# Side-chain changes in a minibinder against a Bacteroidales VWFA domain-containing protein

Target, a VWFA domain-containing protein from Bacteroidales: MHLILMIDTSGSMQGQKIGSVNDAMENLIADLSAYSGNGDEVFIAVEFFSRNVKWMDDNFIWINSFEWKEPICTGMTSLGKACLSLAEFINSMKDKEVRIVLLSDGCPTDDYDEGISMLETIPGFISSNRYAIAIGNDADMPSLVKFTADQDKVFQVTDLDNLLAAIKMAAIPKDALPETMSTPQADVNTEDDEWA

Starting minibinder: GLEKQMREIHEAVRVAGAQFELTFLGPDEVVLRDDKGKVYVFNSDQLEMLIRFLEEQLPKLSPKERRRTKEFIEWLKEGLRRLRARQ

Backbone model:
């Protein structure tokens, strides 16, 4: 599996938000290393974006050799630039099936429409499995839904204690489908109060 | 914290009739996700606390709100039963 994390490191992420991300990443790496057992190799790449874009490493790194490096949070939220840089990265990684997880706490401050439009021309992106995690109440949910192309793959985390679980749901492949239950009234068109 | 999350869930169910999906993420971990994508994480003890909190609200609610909340409680109890059975 090839996993790409796109992590918002804008100034609003400073403090508790990035602290929770750092803690979650250490736990995620440990879990992915356990899942990377005999035959199921996991490779990771991390893109930080604020005013500018910075990749932790120039290439995918085998999870058992990967070392998390805590970012500095400052500046704006250049999601458009992050998308353009992602397009270049995916194009350089011929025929890899990728999983992409986007973490953001705010709104794009640059030309996101240009960036995402470029990504939508990239076959490796079109075929990718994409998730997004909205950190807090200020993240731009429509932009995240556009990125994933599936609103069910966008998770909002307003209590940072829930961040690790959301990241695990997005990043860790499952050997079996997770069991789910929905509230029983999803398909009922008649209310109990009915018109009577 | 947990208390704030319980109040948010109660308000969403009581007022908006919000729909939820429960995912069994681990041996003692469920994720509740509402129809707006908001994520709440509970272990079995916390899920039981949510159920008890909602039951305590029932006498304070209108008949319609009480019915909605009781139906949600029964759904949570089934989730708790399944979570405990997985352990």

All structures and outcomes here come from a structural model and are plausible predictions that no measurement has verified.

## L22A+G37L+K38F

The variant L22A+G37L+K38F is predicted to destabilize the complex relative to the starting design, which remains the incumbent. The binder's first and third strands keep their backbone hydrogen bonds to target M181 and Q156. L37 adds contact with target V154, while F38 lies against target Q156 and T158 but cannot make the lysine's hydrogen bond to T158. Binder F24 also loses touch with target M181. These losses may outweigh the added nonpolar surface, though no single change can be blamed.

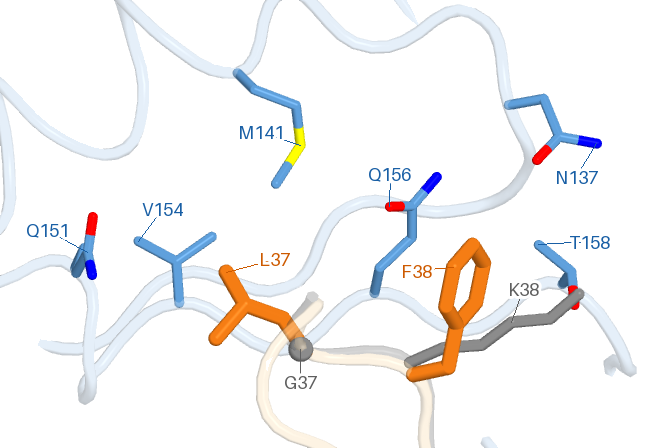
G37L and K38F near target V154, Q156 and T158, with old side chains in gray, new ones in orange and target residues in blue. These views use one predicted model apiece and draw its polar contacts as dashes; the text goes by what most predictions agree on, which may be fewer bonds.

## Q5N

Q5N leaves predicted stability about the same and is not kept. In the binder's first helix, Q5 hydrogen-bonds to target D159 and N162. The shorter asparagine reaches only D159, but the backbone of binder V41 gains a bond to N162, which may compensate.

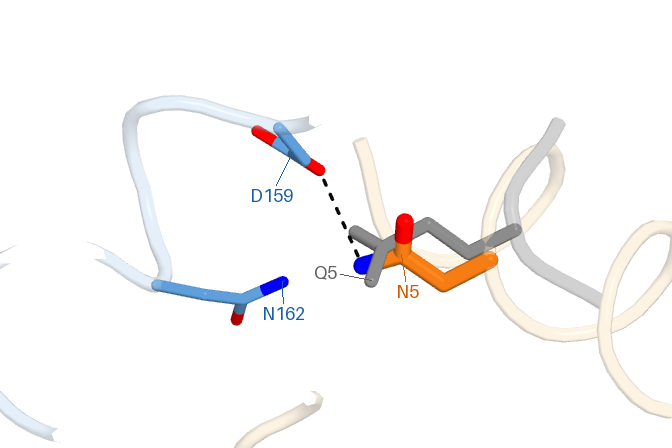
Q5N beside target D159 and N162.

## Q19N+R33L

With Q19N+R33L, the binder is more likely to bind, by the model, and this variant becomes the incumbent. Loop residue 19 gives up its hydrogen bond to target T183. In the second strand, residue 33 loses its salt bridge to target D152 but still rests against F155. Binder L25 and V39 gain contact with target K168 and A166, respectively. Leucine may suit the nonpolar surroundings of F155 better than a charged arginine does, although neither change is tested alone.

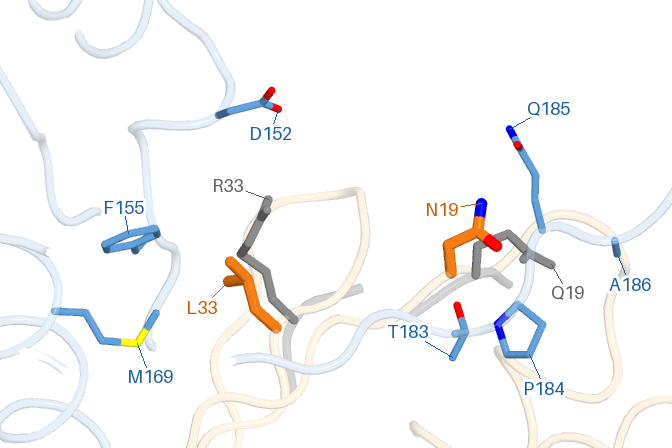
R33L and Q19N with target D152, F155, M169 and T183 through A186.

## G1S

G1S makes no appreciable difference to the predicted complex, so the incumbent stands. Glycine and serine alike only graze target D159 from the binder's N terminus, and the added hydroxyl finds no steady partner on the target.

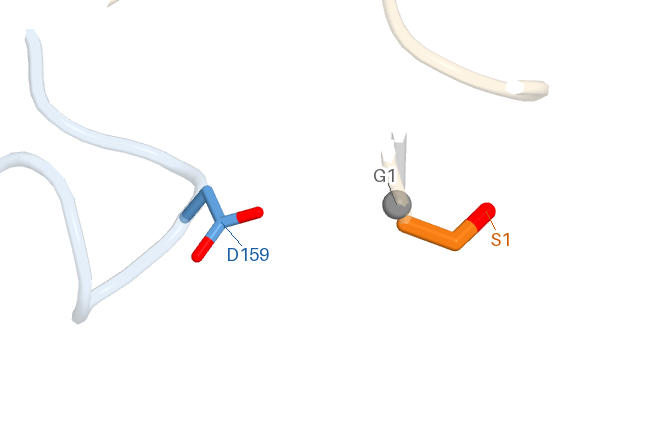
G1S near target D159.

## F20E+R67N+W75M

The model finds F20E+R67N+W75M less likely to bind, and it is set aside. In the binder's third helix, W75 covers target M181 through P184 and hydrogen-bonds to the S182 backbone, whereas methionine touches only T183. Loop residue E20 keeps the backbone pairing with target T183 but loses the phenylalanine's other contacts there, and binder T23 parts from target T180. Residue 67 has no steady target contact in either form. Removing both aromatic rings probably leaves this target segment poorly supported.

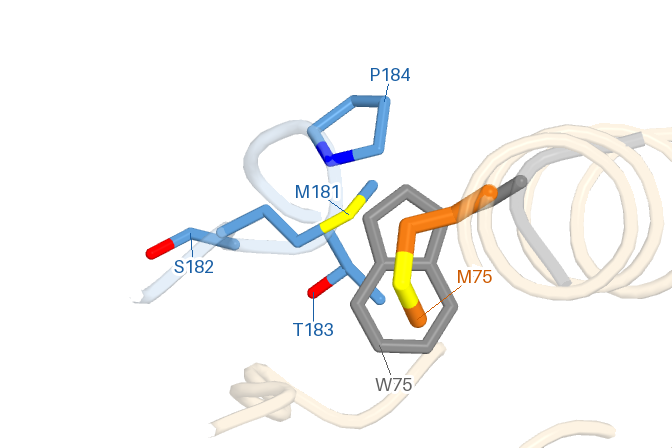
W75M against target M181, S182, T183 and P184.

## N19R+G37N+D45E

N19R+G37N+D45E is predicted to stabilize the complex, and all three changes are carried forward. Binder G37 offers only a backbone pairing with target Q156. Asparagine preserves this, touches target F155 and adds hydrogen bonds to the backbone of Q151, D152 and V154. Binder R19 reaches target Q185 and L25 gains contact with target M169, while residue 45 stays clear of the interface. An amide is well suited to exposed backbone groups, making N37 a plausible but unisolated source of the gain.

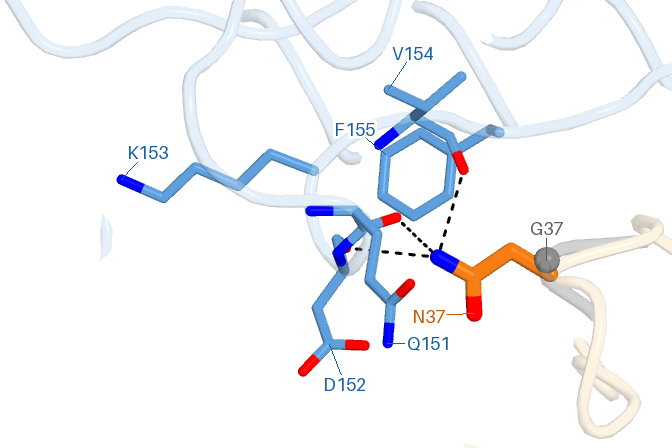
G37N beside target Q151 through F155.

## R68E

R68E is essentially neutral in the model and is not adopted. This position in the binder's third helix has no steady target contact with either charge, which probably explains the tolerance. Binder F20 gains contact with target T183, to no evident benefit.

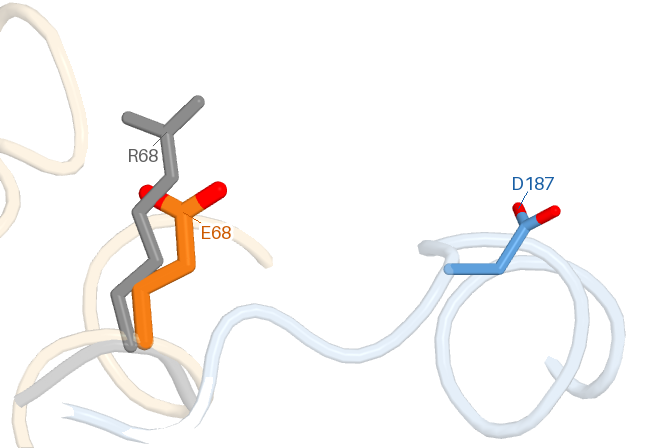
R68E with target D187.

## V39Q+G79F

By the model, V39Q+G79F is far less likely to bind, and the incumbent stays. No reliable bound arrangement emerges, so only the old contacts offer clues. Binder V39, in the third strand, nestles against target F155, V157 and A166, a nonpolar site that would seem ill suited to a longer, polar glutamine. Binder G79, in the third helix, just brushes target M181, and a ring there might cause crowding. Either change could be responsible.

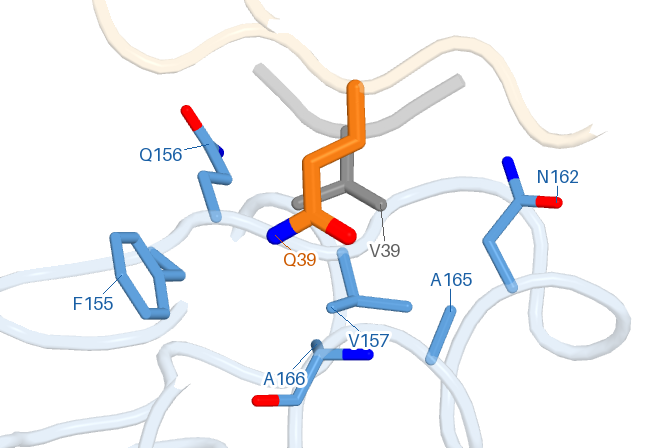
V39Q among target F155, V157, N162 and A166.

## L33Y

L33Y is predicted to destabilize the complex greatly and is rejected. Binder L33 bridges target F155 and M169, but tyrosine retains only M169, and binder V39 loses contact with target V157. Since this change stands alone, the cost belongs to position 33. A rigid phenol ring apparently fits this space less well than a compact aliphatic side chain.

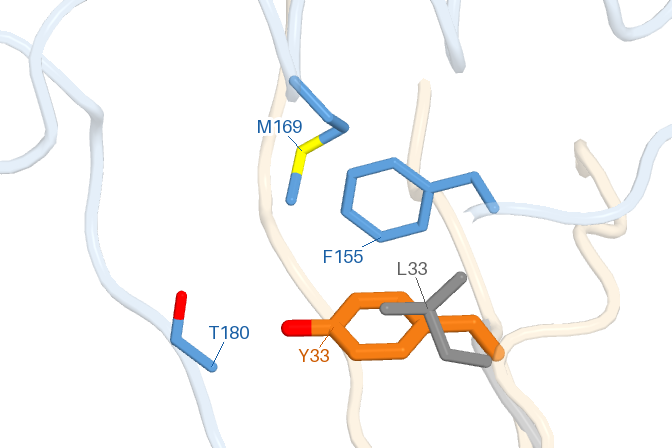
L33Y with target F155, M169 and T180.

## E21I+N37L

A large predicted loss of stability follows E21I+N37L, so neither change is kept. Binder residue 21, in the first strand, touches target T180 as either glutamate or isoleucine. L37 lies against target D152, V154 and F155, but its side chain cannot hydrogen-bond to the target backbone as asparagine does. Binder V39 also loses target A166. Leucine's similar shape seems a poor substitute for the amide, though E21I may contribute.

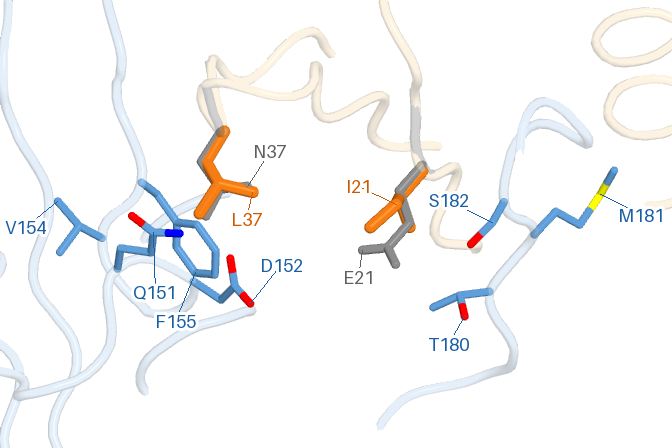
N37L near target D152, V154 and F155, and E21I near target T180.

## A16N+R19H+V39A

A16N+R19H+V39A is much less likely to bind, according to the model, and the incumbent holds. Binder H19 gains hydrogen bonds to target T183 and the P184 backbone, and touches Q185 and A186. Residue 16, in the first helix, makes no steady target contact before or after. A39 keeps its backbone bonds but loses the valine's contacts with target F155, V157 and A166. An underfilled hydrophobic site is the likeliest explanation, though the variant does not isolate it.

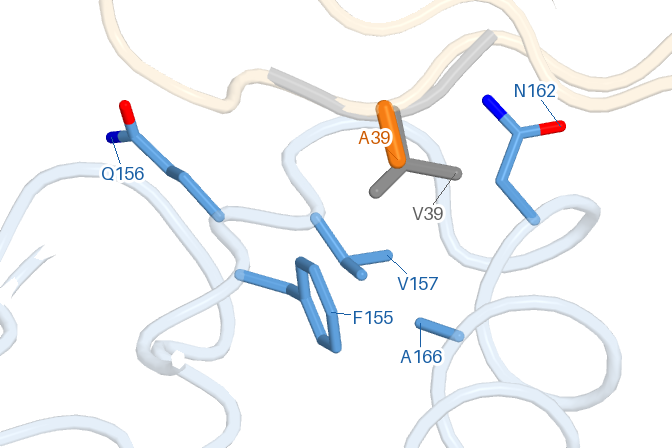
V39A among target F155, V157 and A166.

## V41A

V41A is predicted to stabilize the complex and becomes the incumbent. In the binder's third strand, V41 presses against target N162 and A165. Alanine gives up those contacts and shows a backbone hydrogen bond to N162 instead, while binder V39 loses touch with target V157. The smaller side chain may let the strand settle more comfortably against the target helix, but the contacts alone do not fully explain the gain.

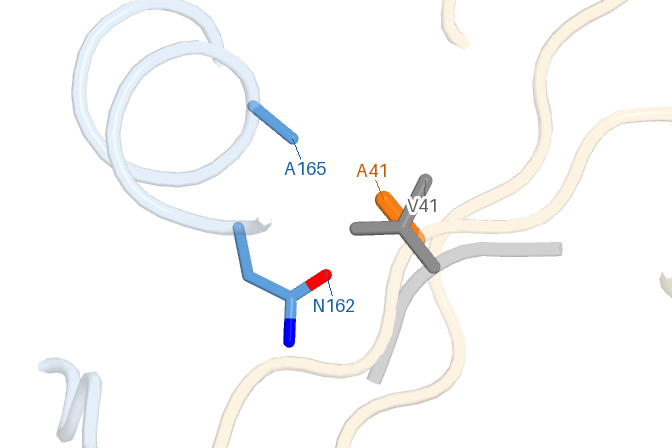
V41A facing target N162 and A165.

## F24Y

Predicted stability holds roughly steady with F24Y, and phenylalanine is retained. Both rings, on the binder's first strand, lie against target E179 and M181 and preserve the backbone pairing with E179. Tyrosine also touches target P178, but its hydroxyl forms no hydrogen bond to the target.

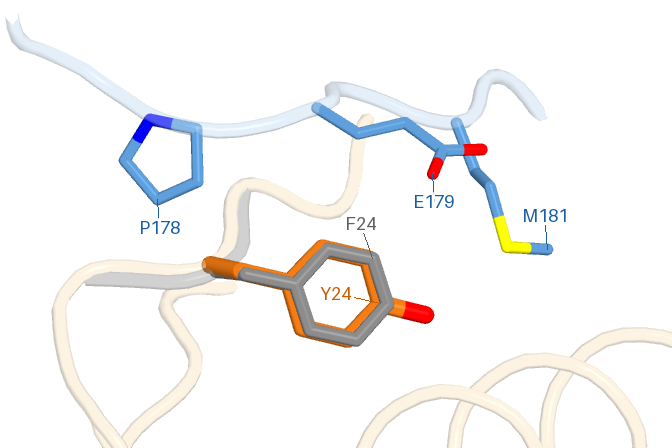
F24Y with target P178, E179 and M181.

## Y40L+G79Y

The model predicts that Y40L+G79Y destabilizes the complex, and the variant is dropped. Binder residue 40, in the third strand, hardly reaches target N162 in either form. Y79 makes contact with target M181, but binder F24 loses its own, suggesting that the rings compete for space. Binder Q5 also releases target D159, while K64 and R86 pick up target D193 and P178. Crowding at 79 would fit the earlier G79F variant too, but both carry a second change.

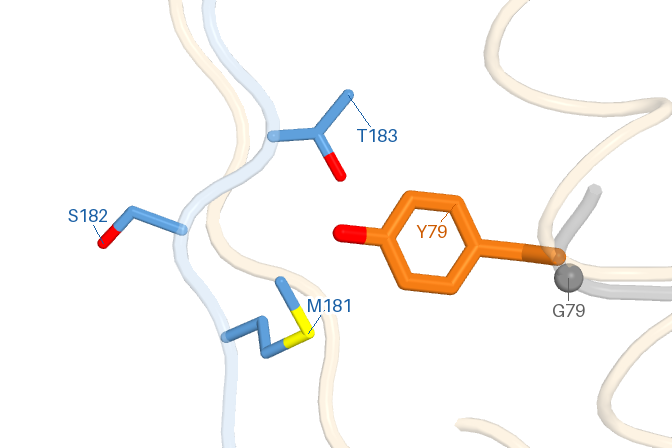
G79Y near target M181, S182 and T183.

## V31W+N37Y

V31W+N37Y makes binding far less likely in the model, and is discarded. The binder cannot be placed with confidence, leaving the new contacts unknown. V31, in its second strand, ordinarily meets target M169, and N37 hydrogen-bonds to the target backbone at D152 and V154. Tryptophan may overfill the first site, while tyrosine is unlikely to reproduce the amide's bonds at the second.

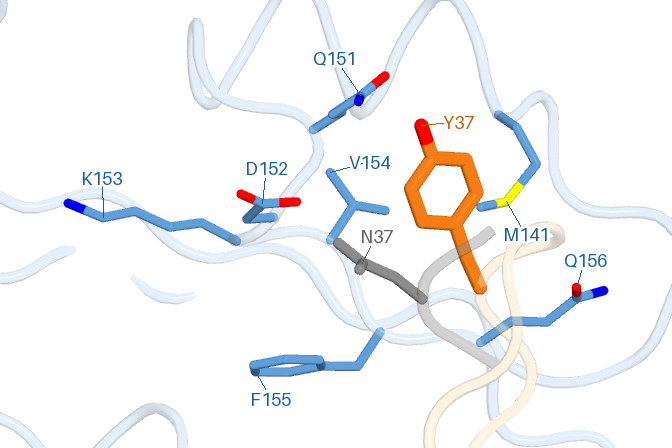
N37Y with target M141 and Q151 through Q156.

## V39W

V39W is predicted to destabilize the complex severely, so valine stays. Again the model finds no dependable docking, this time after a single change. Binder V39 fits against target F155 and A166 while its backbone bonds to Q156 and N162. An indole is probably too large to fit without disrupting those bonds. Together with the glutamine and alanine variants, this suggests a site selective for both size and hydrophobicity.

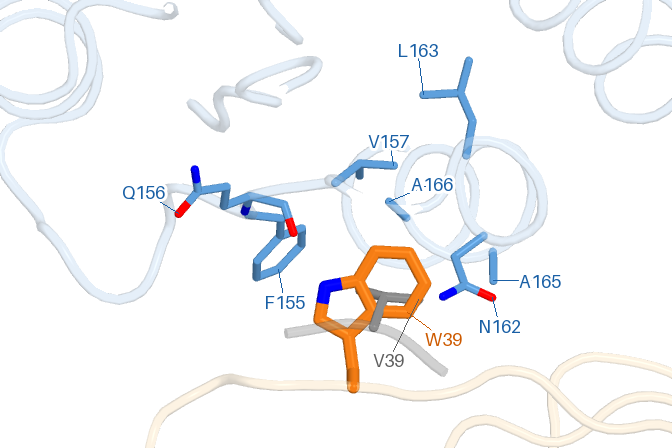
V39W amid target F155, Q156, V157, N162 and A166.

## W75F

With W75F, the binder is about as likely to bind as before, by the model, and tryptophan is kept. Phenylalanine still covers target M181, S182 and T183, although it loses P184 and the hydrogen bond to the S182 backbone. That bond therefore seems dispensable. Set beside the variant containing W75M, this suggests that broad aromatic coverage matters more.

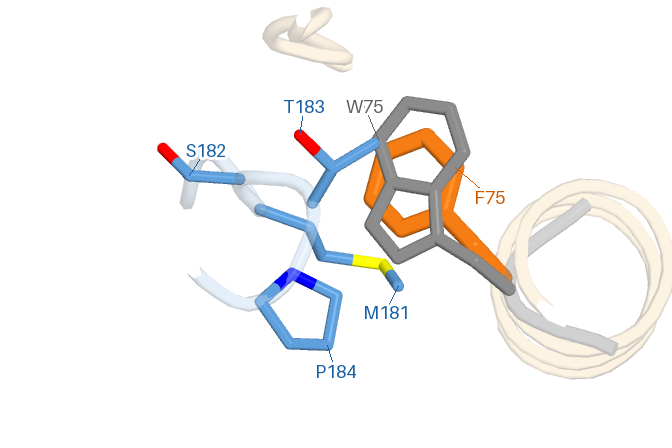
W75F against target M181 through P184.

## The resulting design

The best design is the incumbent established by V41A. It differs from the start by Q19R+R33L+G37N+V41A+D45E and is far more likely to bind, by the model, with a confidently predicted interface.

Final minibinder: GLEKQMREIHEAVRVAGARFELTFLGPDEVVLLDDKNKVYAFNSEQLEMLIRFLEEQLPKLSPKERRRTKEFIEWLKEGLRRLRARQ

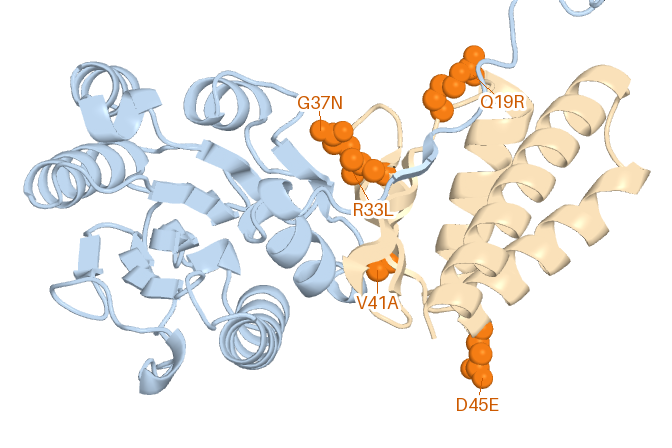
The whole final complex, with the target in pale blue, the binder in pale orange and side chains that differ from the start as orange spheres.

## What the target asks of a binder

The predictions favor a binder that pairs its backbone with two target segments: binder residues 20, 22 and 24 with target T183, M181 and E179, and residues 37 and 39 with target Q156.

Between these segments, target F155, A165, A166 and M169 favor moderately sized aliphatic partners, supplied by binder L25, V31, L33 and V39. Alanine is preferred to valine at binder position 41, beside target N162. At position 37, asparagine appears best suited to the exposed target backbone around D152 and V154, though that evidence comes from combined changes.

Along target E179 through P184, aromatic side chains serve well, with phenylalanine or tyrosine at binder position 24 and tryptophan or phenylalanine at 75. Polar contacts border these surfaces: binder Q5 with target D159 and N162, K38 with target T158, and R82 and R86 with target E179. The changes tried at binder positions 1, 5 and 68 matter little.

The clearest changes to avoid are tyrosine at 33 and tryptophan at 39. With less certainty, the predictions also disfavor alanine or glutamine at 39, leucine or tyrosine at 37, bulky rings at 31 or 79, and removing the rings at 20 and 75 together.